User: The patch this antibody faces is crowded with arginines and lysines, yet a lone glutamate sits on its helix. The target is a DUF4325 domain-containing protein from an unclassified member of the Elusimicrobiota. What does that glutamate meet?
Target sequence: MTSSDGIKTQLKIKDLCGRSTVTRQDGKKVYRVIIKHWDKVDRIEVDFGNLTIASVSFLDEAVGQLALRYTRNEFASKIKLCRITHRDKRLLNDIITSRYRQRRKKNRI
Starting antibody Fv, heavy chain then light chain: VH: EVQLVESGGGLVQPGGSLRLSCAASEFTISDYAMSWVRQAPGKGLEWVSVIWDNGDTLYADSVKGRFTISRDSSKNTLYLQMNSLRAEDTAVYYCARGYAPVYLDYWGQGTLVTVSS VL: DIQMTQPPSPLFASVGDRVTITCRASQSVRKGLAWYQQKPGKAPKLLIYKASNLYSGVPSRFSGSGSETEFTLTISSLQPDDFATYYCQQVYDDASTFGQGTKVEIK

Modelled complex:
């Protein structure tokens, strides 16, 4: 753990939430853990393995809301998404993009 | 080794158009954020535009509406379409690859665009 | 846009000197700050990213520090190869901006 890439932590969503079918409330828990670690590590690996994600609400609460707090470049530098399906990744990318565009309009002229 | 080679610069009259190309080798262009940065003679660096790996784009206010960044994955090439050119667009134009994700770790040699009557 | 201000050029120095170059942002950019080196007729080279991380292959005499609005590039013992212009760049905002540059010249 002495590399220039820095300190990493892995957040396995199933282990954190204790279930395969995750809820909006599970999303809020994931978000809180991410925030807790944000300034303590260089990279947070968010692992979507063994989950059933059927709703935009979980994706938005867990990860999408980070776009309201951090810039696109901060998010991309800190967060790595692991074992996420193509479908869920596309949904999450759409959510994140929408949040950044919303943020830009409010914070810039 | 990673290389970026710009081309398409030249002399153009105000109001004219040019398309710059940036050929990339040893990496897949669509896996990275790619940027255009320009430098007027004797002046500092000015960010012009970025295209992120997901295809989103953004432009400096000074070029918004006149310039379009794009890429062609089949040719592994980045483009900058420059329309309605003005004298103040005169500069060396660099393409650059994003690292972590928009720190610019590899730059091309630059191509000179001169806008003069 | 976020304005990045560097001290007036040139900065005169001799080989062996400790050289510091500052960069101030008009608002917080957290750690979203890069340093580049550019020599005449050449493209810039990335030195430092995320305010303090040394890019691969960059000599260890280069270091970066700071956060929020105040940043410093330090060259611990200036070498002949280090006479160049140095730019900071904020990448905190999607629309990034560069400082105007600080030229290090031989004394």
């Amino acid at each position: 753990m002495t590399s220039s890439d820095g300190i990493k932590t892995q957040l396995k969503i199933k282990d954190l939430c204790g279930r395969s079918t995750v809820t909006r409330q599970d999303g809020k828990k994931v978000y809180r853990v991410i925030i807790k670690h944000w300034d303590k590590v260089d990279r947070i690996e968010v692992d979507f393995g063994n989950l059933t994600i059927a709703s935009v609400s979980f994706l938005d609460e867990a990860v999408g809301q980070l776009a309201l707090r951090y810039t696109r470049n901060e998010f991309a530098s800190k967060i790595k998404l692991c074992r996420i399906t193509h479908r869920d990744k596309r949904l999450l990318n759409d959510i994140i993009t929408s949040r950044y565009r919303q943020r830009r309009k409010k914070n810039r002229i | 080794e990673v290389q970026l080679v710009e081309s398409g610069g030249g002399l153009v009259q105000p109001g004219g158009s040019l398309r710059l190309s940036c050929a990339a080798s040893e990496f897949t262009i669509s896996d990275y954020a790619m940027s255009w940065v320009r430098q007027a003679p004797g002046k500092g660096l000015e960010w012009v535009s970025v295209i992120w790996d997901n295809g989103d784009t953004l432009y400096a206010d000074s070029v918004k509406g006149r310039f379009t960044i794009s890429r062609d994955s089949s040719k592994n090439t980045l483009y900058l379409q420059m329309n309605s050119l003005r004298a103040e667009d005169t500069a060396v134009y660099y393409c650059a690859r994003g690292y972590a994700p928009v720190y610019l770790d590899y730059w091309g040699q630059g191509t000179l665009v001169t806008v003069s009557s | 846009d976020i304005q990045m201000t560097q001290p007036p050029s040139p900065l005169f120095a001799s080989v062996g000197d400790r050289v510091t170059i500052t960069c101030r942002a008009s608002q917080s950019v957290r750690k979203g700050l890069a340093w580049y080196q550019q020599k005449p007729g050449k493209a810039p080279k990335l030195l430092i990213y995320k305010a303090s991380n040394l890019y691969s292959g960059v000599p260890s005499r280069f270091s970066g520090s700071g956060s929020e609005t105040e940043f410093t590039l330090t060259i611990s013992s200036l070498q002949p190869d280090d006479f160049a212009t140095y730019y900071c760049q904020q990448v905190y905002d999607d629309a990034s901006t560069f400082g105007q540059g600080t030229k290090v010249e031989i004394k």

Model: It is the target's Glu74, and light-chain Arg30 forms a salt bridge with it, though the target's Arg103 places a like charge nearby. Around it, heavy-chain Asp56 pairs with the target's Arg72 and Arg101, and light-chain Asp94 pairs with Arg72. Binder residues are numbered straight along each chain. The verdicts here rest on computed structures and predicted interface quality, not on measured affinities.

User: Light-chain Val91, in CDR-L3, hydrogen-bonds through its backbone to the target's Asn73. What happens with glutamine in place of Val91?

Model: The mutant is predicted to bind about as tightly as the start, so the start remains the running best. Gln91 keeps the backbone bond to Asn73. That bond doesn't depend on the side chain, which probably explains why the swap matters so little.

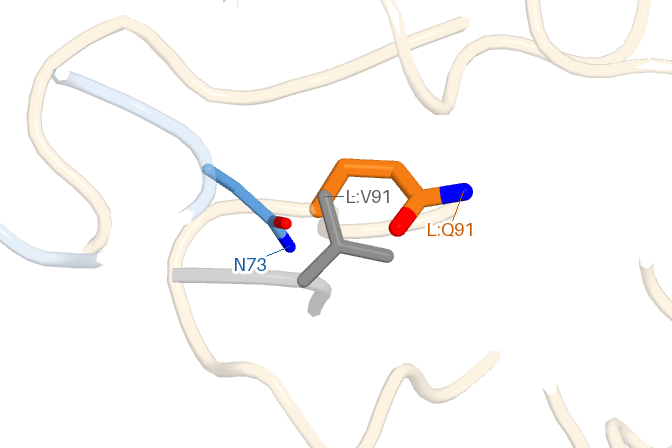
Light-chain Val91 (gray) replaced by glutamine (orange), with the target's Asn73 in blue. Dashes in these pictures mark polar contacts in a single prediction; the description keeps to bonds found in a majority of the models.

User: Next to it, light-chain Tyr92 bonds through its backbone to the target's Thr71 and lays its ring on Thr71 and Glu74. Asp93 only grazes Asn73 and Arg104. What about methionine in place of Tyr92 together with threonine in place of Asp93?

Model: This mutant underperforms in silico, and the running best stays. The model offers no reliable pose, so there are no new contacts to read. The pair gives up an aromatic ring and a negative charge near arginines; either loss could matter, and the trial can't separate them.

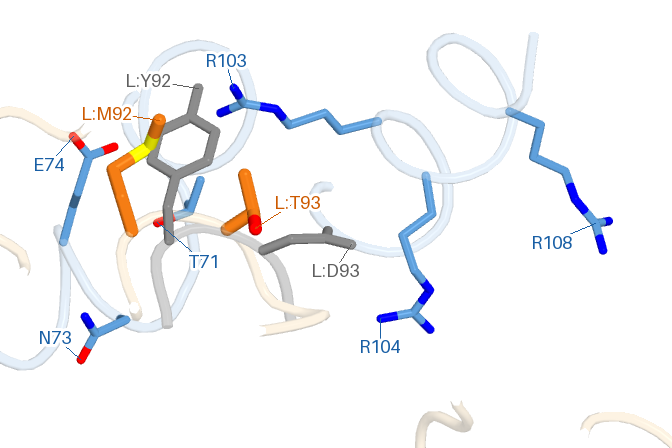
Methionine in place of light-chain Tyr92 and threonine in place of Asp93, near the target's Thr71, Asn73, Glu74 and Arg104.

User: Heavy-chain Val102, in CDR-H3, rests against the target's Asn73. Does histidine in place of Val102 change the picture?

Model: The modelled interaction is neither clearly stronger nor clearly weaker, and the mutation isn't kept. His102 touches Arg72 as well as Asn73 and hydrogen-bonds to the backbone of Asn73. Meanwhile, light-chain Val91 and Tyr92 lose their backbone bonds, and Tyr92 leaves Glu74. The polar gain is probably offset by those losses.

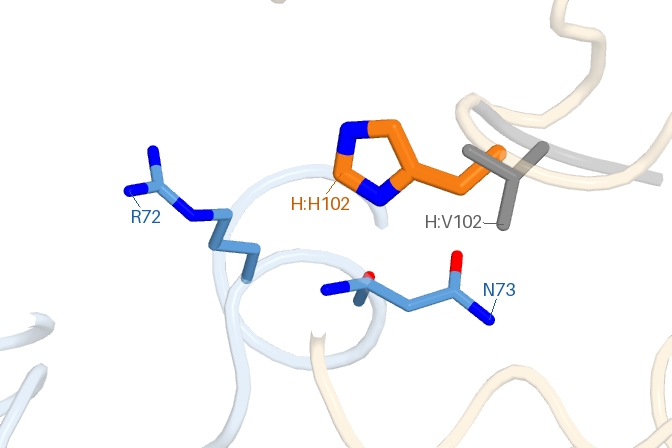
Histidine in place of heavy-chain Val102, with the target's Arg72 and Asn73.

User: Back in CDR-L3, then: alanine in place of light-chain Val91, with its backbone bond to Asn73, plus proline in place of Asp93, which has only slight contact with the target. How does that pair do?

Model: It is predicted to bind more weakly, and the running best is unchanged. No trustworthy pose comes out. Proline stiffens the backbone and removes a negative charge, which may disturb a loop that relies on backbone bonds, but alanine arrives at the same time and the blame can't be assigned.

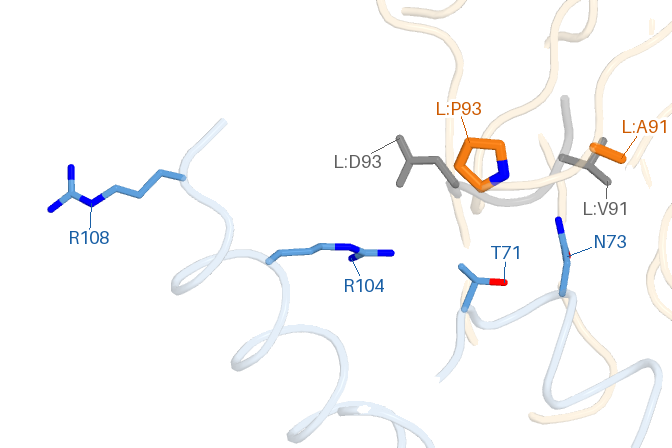
Alanine in place of light-chain Val91 and proline in place of Asp93, near the target's Thr71, Asn73 and Arg104.

User: Heavy-chain Trp52, in CDR-H2, lies against the target's Arg72, and light-chain Lys50, in CDR-L2, hydrogen-bonds to Ser77. What if phenylalanine replaces Trp52 and histidine replaces Lys50?

Model: The double mutant is expected to reduce affinity, so neither mutation is carried forward. Its pose is too uncertain to show what the new side chains touch. Phenylalanine is a smaller aromatic than tryptophan, and histidine is shorter than lysine, so lost reach is a plausible cause on either side.

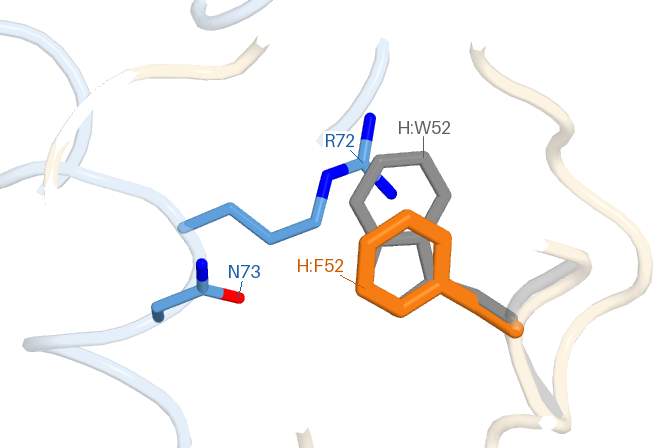
Phenylalanine in place of heavy-chain Trp52, laid onto the earlier design's pose, with the target's Arg72 and Asn73.

User: Now the partner of that glutamate. Leucine goes in place of light-chain Arg30, which holds the salt bridge to Glu74, and alanine in place of Gly32, which has no steady contact. Both are in CDR-L1.

Model: The modelled interaction gets weaker, and the running best stands. The prediction doesn't settle on a pose. Leucine has no charge to offer Glu74, which is the likeliest reason, though the change at Gly32 isn't ruled out.

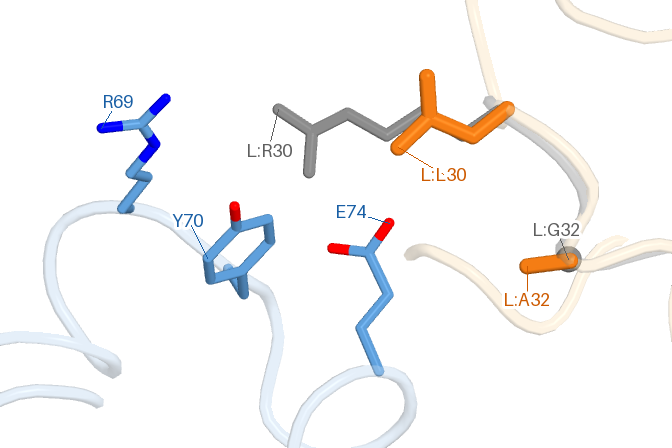
Leucine in place of light-chain Arg30 and alanine in place of Gly32, laid onto the earlier design's pose, with the target's Arg69, Tyr70 and Glu74.

User: Suppose the charge is reversed instead, with glutamate in place of light-chain Arg30, still paired with the target's Glu74. Phenylalanine also replaces heavy-chain Leu58, which sits against Arg104.

Model: That mutant underperforms too, and is dropped. Again there is no dependable pose. Glutamate facing Glu74 would put two negative charges together, a probable source of the loss, although the heavy-chain mutation may contribute.

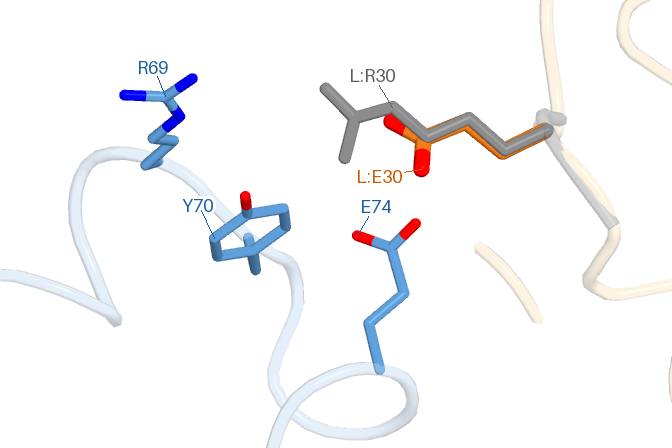
Glutamate in place of light-chain Arg30, laid onto the earlier design's pose, with the target's Arg69, Tyr70 and Glu74.

User: Staying in CDR-H2, heavy-chain Asp56 pairs with the target's Arg72 and Arg101, and Leu58 touches Arg104. What do glutamate in place of Asp56 and tyrosine in place of Leu58 do together?

Model: Predicted affinity is level with the running best, which is retained. Glu56 keeps the salt bridge to Arg72 but not the one to Arg101. Tyr58 hydrogen-bonds to Arg72 and gives up Arg104. Keeping an acid beside the arginines may be why little is lost.

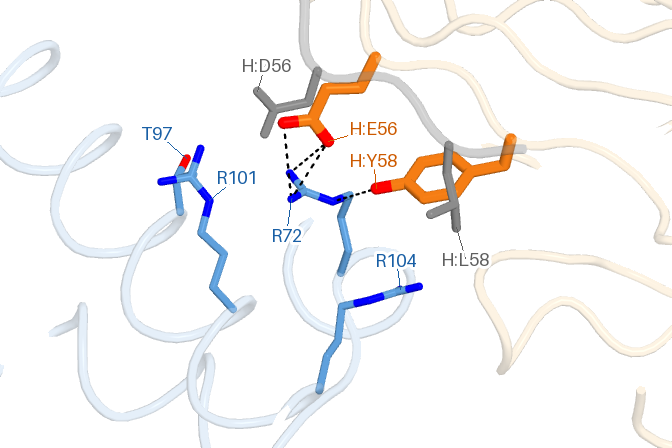
Glutamate in place of heavy-chain Asp56 and tyrosine in place of Leu58, near the target's Arg72, Arg101 and Arg104.

User: Two light-chain residues have no steady contact with the target: Val29 in CDR-L1 and Asn53 in CDR-L2. What about isoleucine in place of Val29 and tryptophan in place of Asn53?

Model: This mutant outperforms the start in silico and becomes the running best, with both mutations carried forward. Trp53 covers the target's Gly6, Val41 and Asp42, while Ile29 still touches nothing steadily. The pose shifts, and light-chain Lys50 gains a salt bridge with Asp42. The large aromatic surface of Trp53 probably helps, but the two mutations are not tested apart.

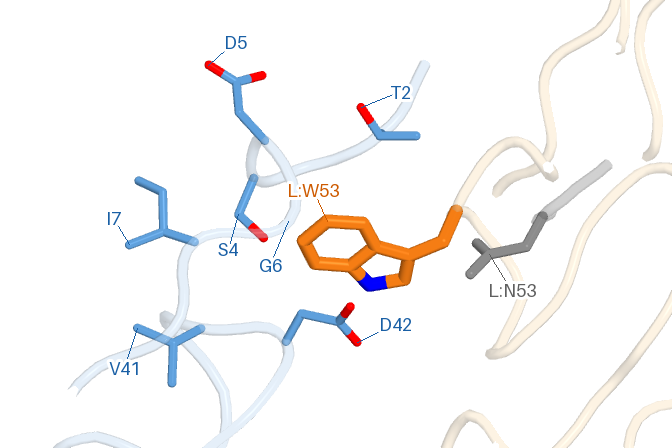
Tryptophan in place of light-chain Asn53, with the target's Gly6, Val41 and Asp42.

User: In this new running best, light-chain Arg30 hydrogen-bonds to the backbone of the target's Arg69 and keeps its salt bridge to Glu74. What does serine in place of Arg30 do on its own?

Model: It is predicted to bind far more weakly, and the running best holds. The mutant has no pose worth reading. Serine is small and uncharged, so it can't replace the salt bridge. As the only mutation here, it ties the large loss to this position.

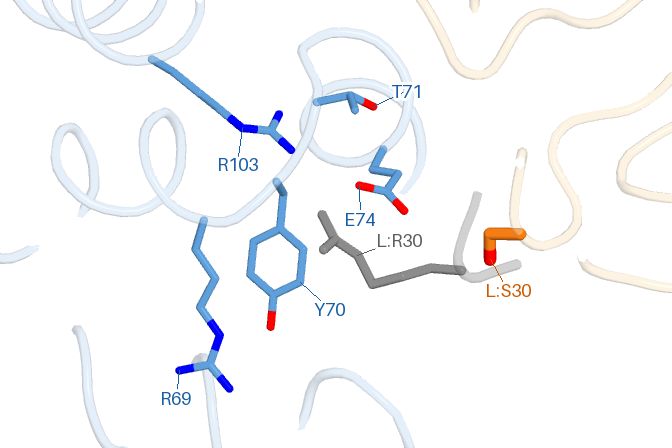
Serine in place of light-chain Arg30, with the target's Arg69 and Glu74.

User: And tyrosine in place of light-chain Arg30, which has those same contacts, combined with lysine in place of Trp53, which covers Gly6, Val41 and Asp42?

Model: The modelled interaction becomes much weaker, and both mutations are discarded. No clear pose emerges. Tyrosine lacks the positive charge that suits Glu74, and lysine lacks the aromatic surface of tryptophan; the two effects can't be told apart.

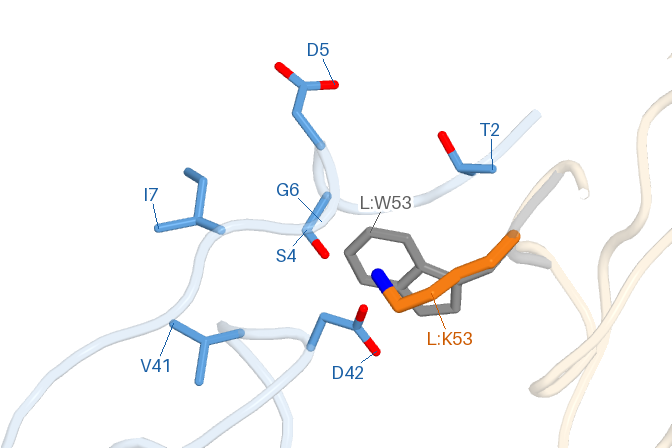
Lysine in place of light-chain Trp53, laid onto the earlier design's pose, with the target's Gly6, Val41 and Asp42.

User: Light-chain Asp94 now has a salt bridge with the target's Arg104, while Leu54 has only a faint contact with Thr2. What about phenylalanine in place of Asp94 and glutamine in place of Leu54?

Model: The mutant is expected to reduce affinity, leaving the running best as it was. Phe94 sits against Asn73, Gln54 has no steady contact, and the pose moves. Some contacts appear elsewhere, including a backbone bond from heavy-chain Ala100 to Ser77. They evidently don't compensate, perhaps because a negative charge among arginines is gone.

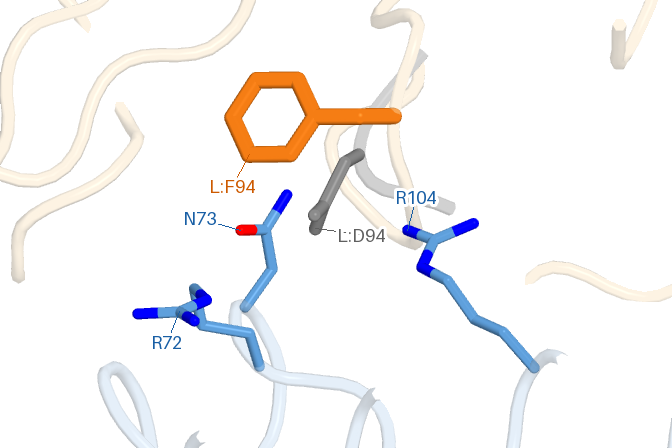
Phenylalanine in place of light-chain Asp94, with the target's Arg72, Asn73 and Arg104.

User: Light-chain Lys50 is busy now: a salt bridge with the target's Asp42, hydrogen bonds to the backbones of Asp42 and Ser77, and packing against Ser77, despite the like charge of Lys78 nearby. What does threonine in place of Lys50 do?

Model: Alone, that mutation makes the predicted binding weaker, and Lys50 stays. Thr50 reaches nothing steadily, and light-chain Arg30 loses its bond to the backbone of Arg69. Threonine is shorter and uncharged, so the loss of the Asp42 pairing is a reasonable explanation.

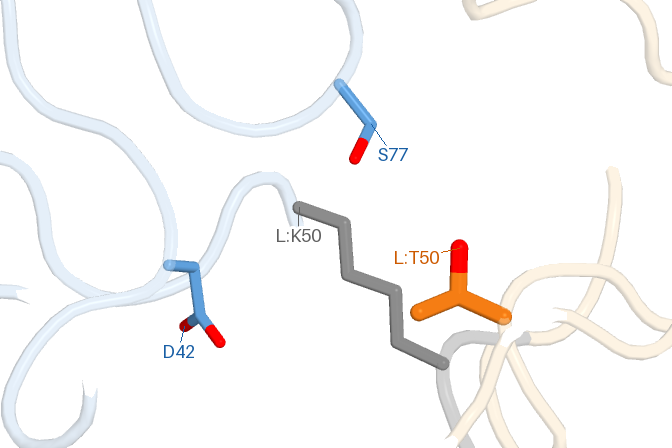
Threonine in place of light-chain Lys50, with the target's Asp42 and Ser77.

User: Would large aromatics serve better: tyrosine in place of light-chain Lys50, with all those contacts, and tryptophan in place of Asp94, with its salt bridge to Arg104?

Model: The double mutant falls far behind in silico, and the running best survives intact. Its pose can't be trusted. Both mutations remove a charge that has an opposite partner on the target, which may account for the drop, in unknown shares.

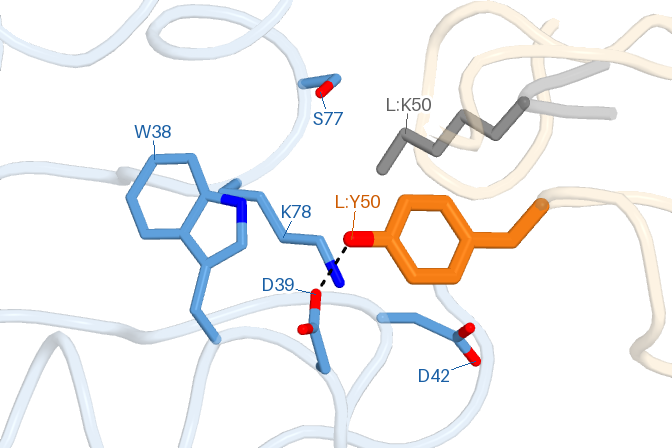
Tyrosine in place of light-chain Lys50, with the target's Asp42, Ser77 and Lys78.

User: Consider proline in place of heavy-chain Ala100, which just brushes the target's Ser77, and leucine in place of light-chain Tyr55, which has no steady contact.

Model: The pair is predicted to bind more tightly, so both mutations join the running best. Pro100 now packs against Ser77, Leu55 against Ser3, and heavy-chain Tyr99 against Met1. The added nonpolar contact is a likely benefit, though neither mutation can claim it alone.

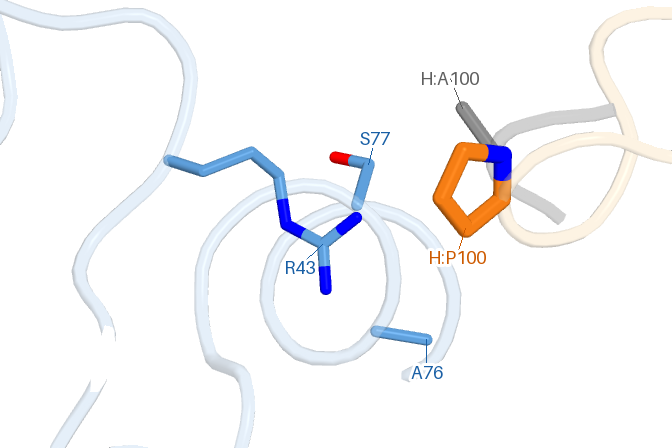
Proline in place of heavy-chain Ala100, with the target's Ala76 and Ser77.

User: Its neighbor, heavy-chain Pro101, touches the target's Asn73, Ala76 and Ser77. Light-chain Tyr92 still covers Thr71 and Glu74 and keeps its backbone bond to Thr71. What about tyrosine in place of Pro101 and asparagine in place of Tyr92?

Model: Predicted affinity drops sharply, and neither mutation is kept. The model gives no firm pose. Tyrosine may be too bulky for the place proline occupies, and asparagine lacks an aromatic ring; the trial doesn't say which matters more.

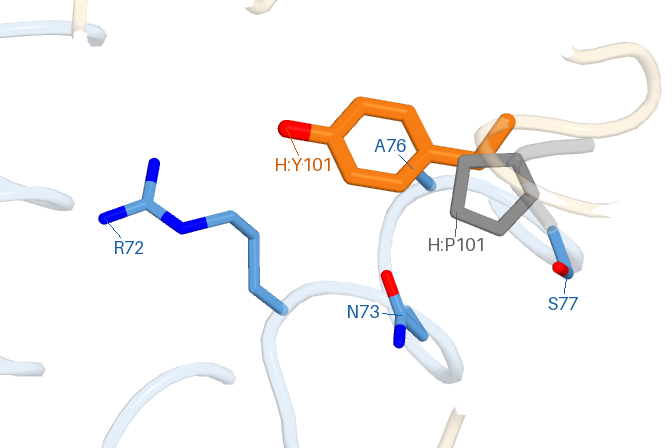
Tyrosine in place of heavy-chain Pro101, with the target's Asn73, Ala76 and Ser77.

User: Heavy-chain Leu58 no longer has a steady contact in the running best. Does asparagine in place of Leu58 make any difference?

Model: It does: the mutant outperforms its parent in silico and is the new running best. Asn58 itself touches nothing steadily. Elsewhere, heavy-chain Trp52 extends onto Asn73 and Ala76, and Tyr103 meets Ser77, while Tyr99 leaves Met1 and light-chain Asp94 loses a salt bridge with Arg72. These mixed changes don't clearly explain the gain.

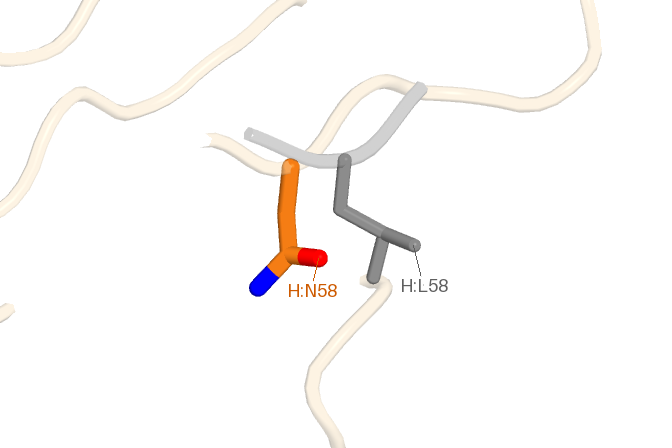
Asparagine in place of heavy-chain Leu58, with no target residue close enough to be drawn.

User: What about lysine in place of light-chain Tyr92, which covers the target's Thr71 and Glu74, along with alanine in place of Ser56, whose backbone bonds to the backbone of Ser3?

Model: The modelled interaction gets much weaker, and the running best is unchanged. Lys92 keeps the backbone bond and the packing on Thr71 but not the contact with Glu74; Ala56 touches Ser4 instead. Losing the aromatic ring is a plausible cause, but Ser56 changes too.

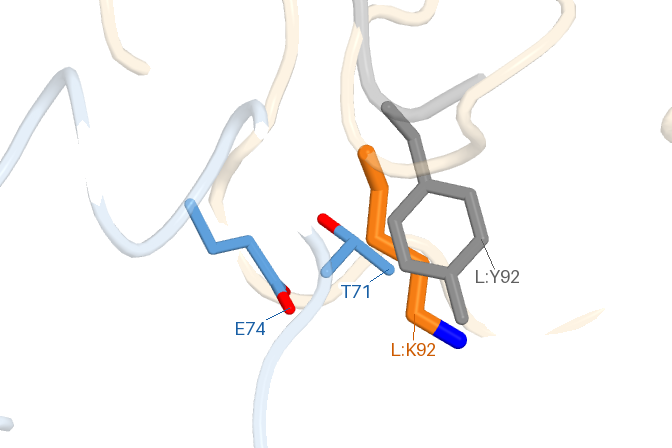
Lysine in place of light-chain Tyr92, with the target's Thr71 and Glu74.

User: Which design stands at the end, and what does it carry?

Model: It is the mutant with asparagine at heavy-chain 58, which also carries heavy-chain Pro100 and light-chain Ile29, Trp53 and Leu55. It is predicted to bind far more tightly than the start, with moderate confidence in the modelled interface.
Final design, heavy chain then light chain: VH: EVQLVESGGGLVQPGGSLRLSCAASEFTISDYAMSWVRQAPGKGLEWVSVIWDNGDTNYADSVKGRFTISRDSSKNTLYLQMNSLRAEDTAVYYCARGYPPVYLDYWGQGTLVTVSS VL: DIQMTQPPSPLFASVGDRVTITCRASQSIRKGLAWYQQKPGKAPKLLIYKASWLLSGVPSRFSGSGSETEFTLTISSLQPDDFATYYCQQVYDDASTFGQGTKVEIK

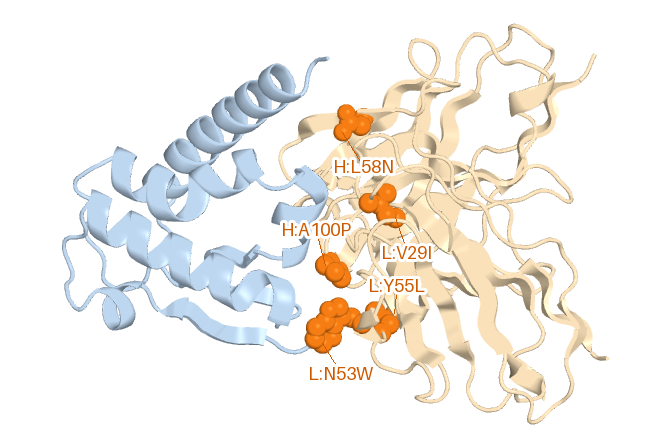
The whole final complex, target pale blue and binder pale orange, with the side chains that differ from the start as orange spheres.

User: So what does this target want from a binder?

Model: The predictions favor matching its charges first. Light-chain position 30 wants arginine for Glu74: leucine, glutamate, serine and tyrosine all fare worse, and serine does so alone. Position 50 wants lysine, which reaches Asp42 and Ser77; threonine alone weakens the prediction, and histidine and tyrosine do so in company. Near the target's arginines, an acid suits light-chain 94 and heavy-chain 56, where glutamate also seems tolerated.

Next comes surface. Light-chain Trp53 appears to suit the stretch around Gly6, Val41 and Asp42, and Tyr92 the stretch around Thr71 and Glu74, though every trial at either position included a second mutation. On the heavy chain, Trp52 and the prolines at 100 and 101 sit along Arg72, Asn73, Ala76 and Ser77, with the same caveat.

Some positions are more forgiving. Light-chain 91 accepts glutamine, since its bond comes from the backbone, and heavy-chain 102 accepts histidine. Asparagine at heavy-chain 58 helps for reasons the contacts don't show.

What to avoid, on these predictions, is removing or reversing the charge at light-chain 30, shortening Lys50, or trading Asp94 for an aromatic. Replacing Tyr92 or Pro101 also looks risky, though there the evidence comes only from paired mutations.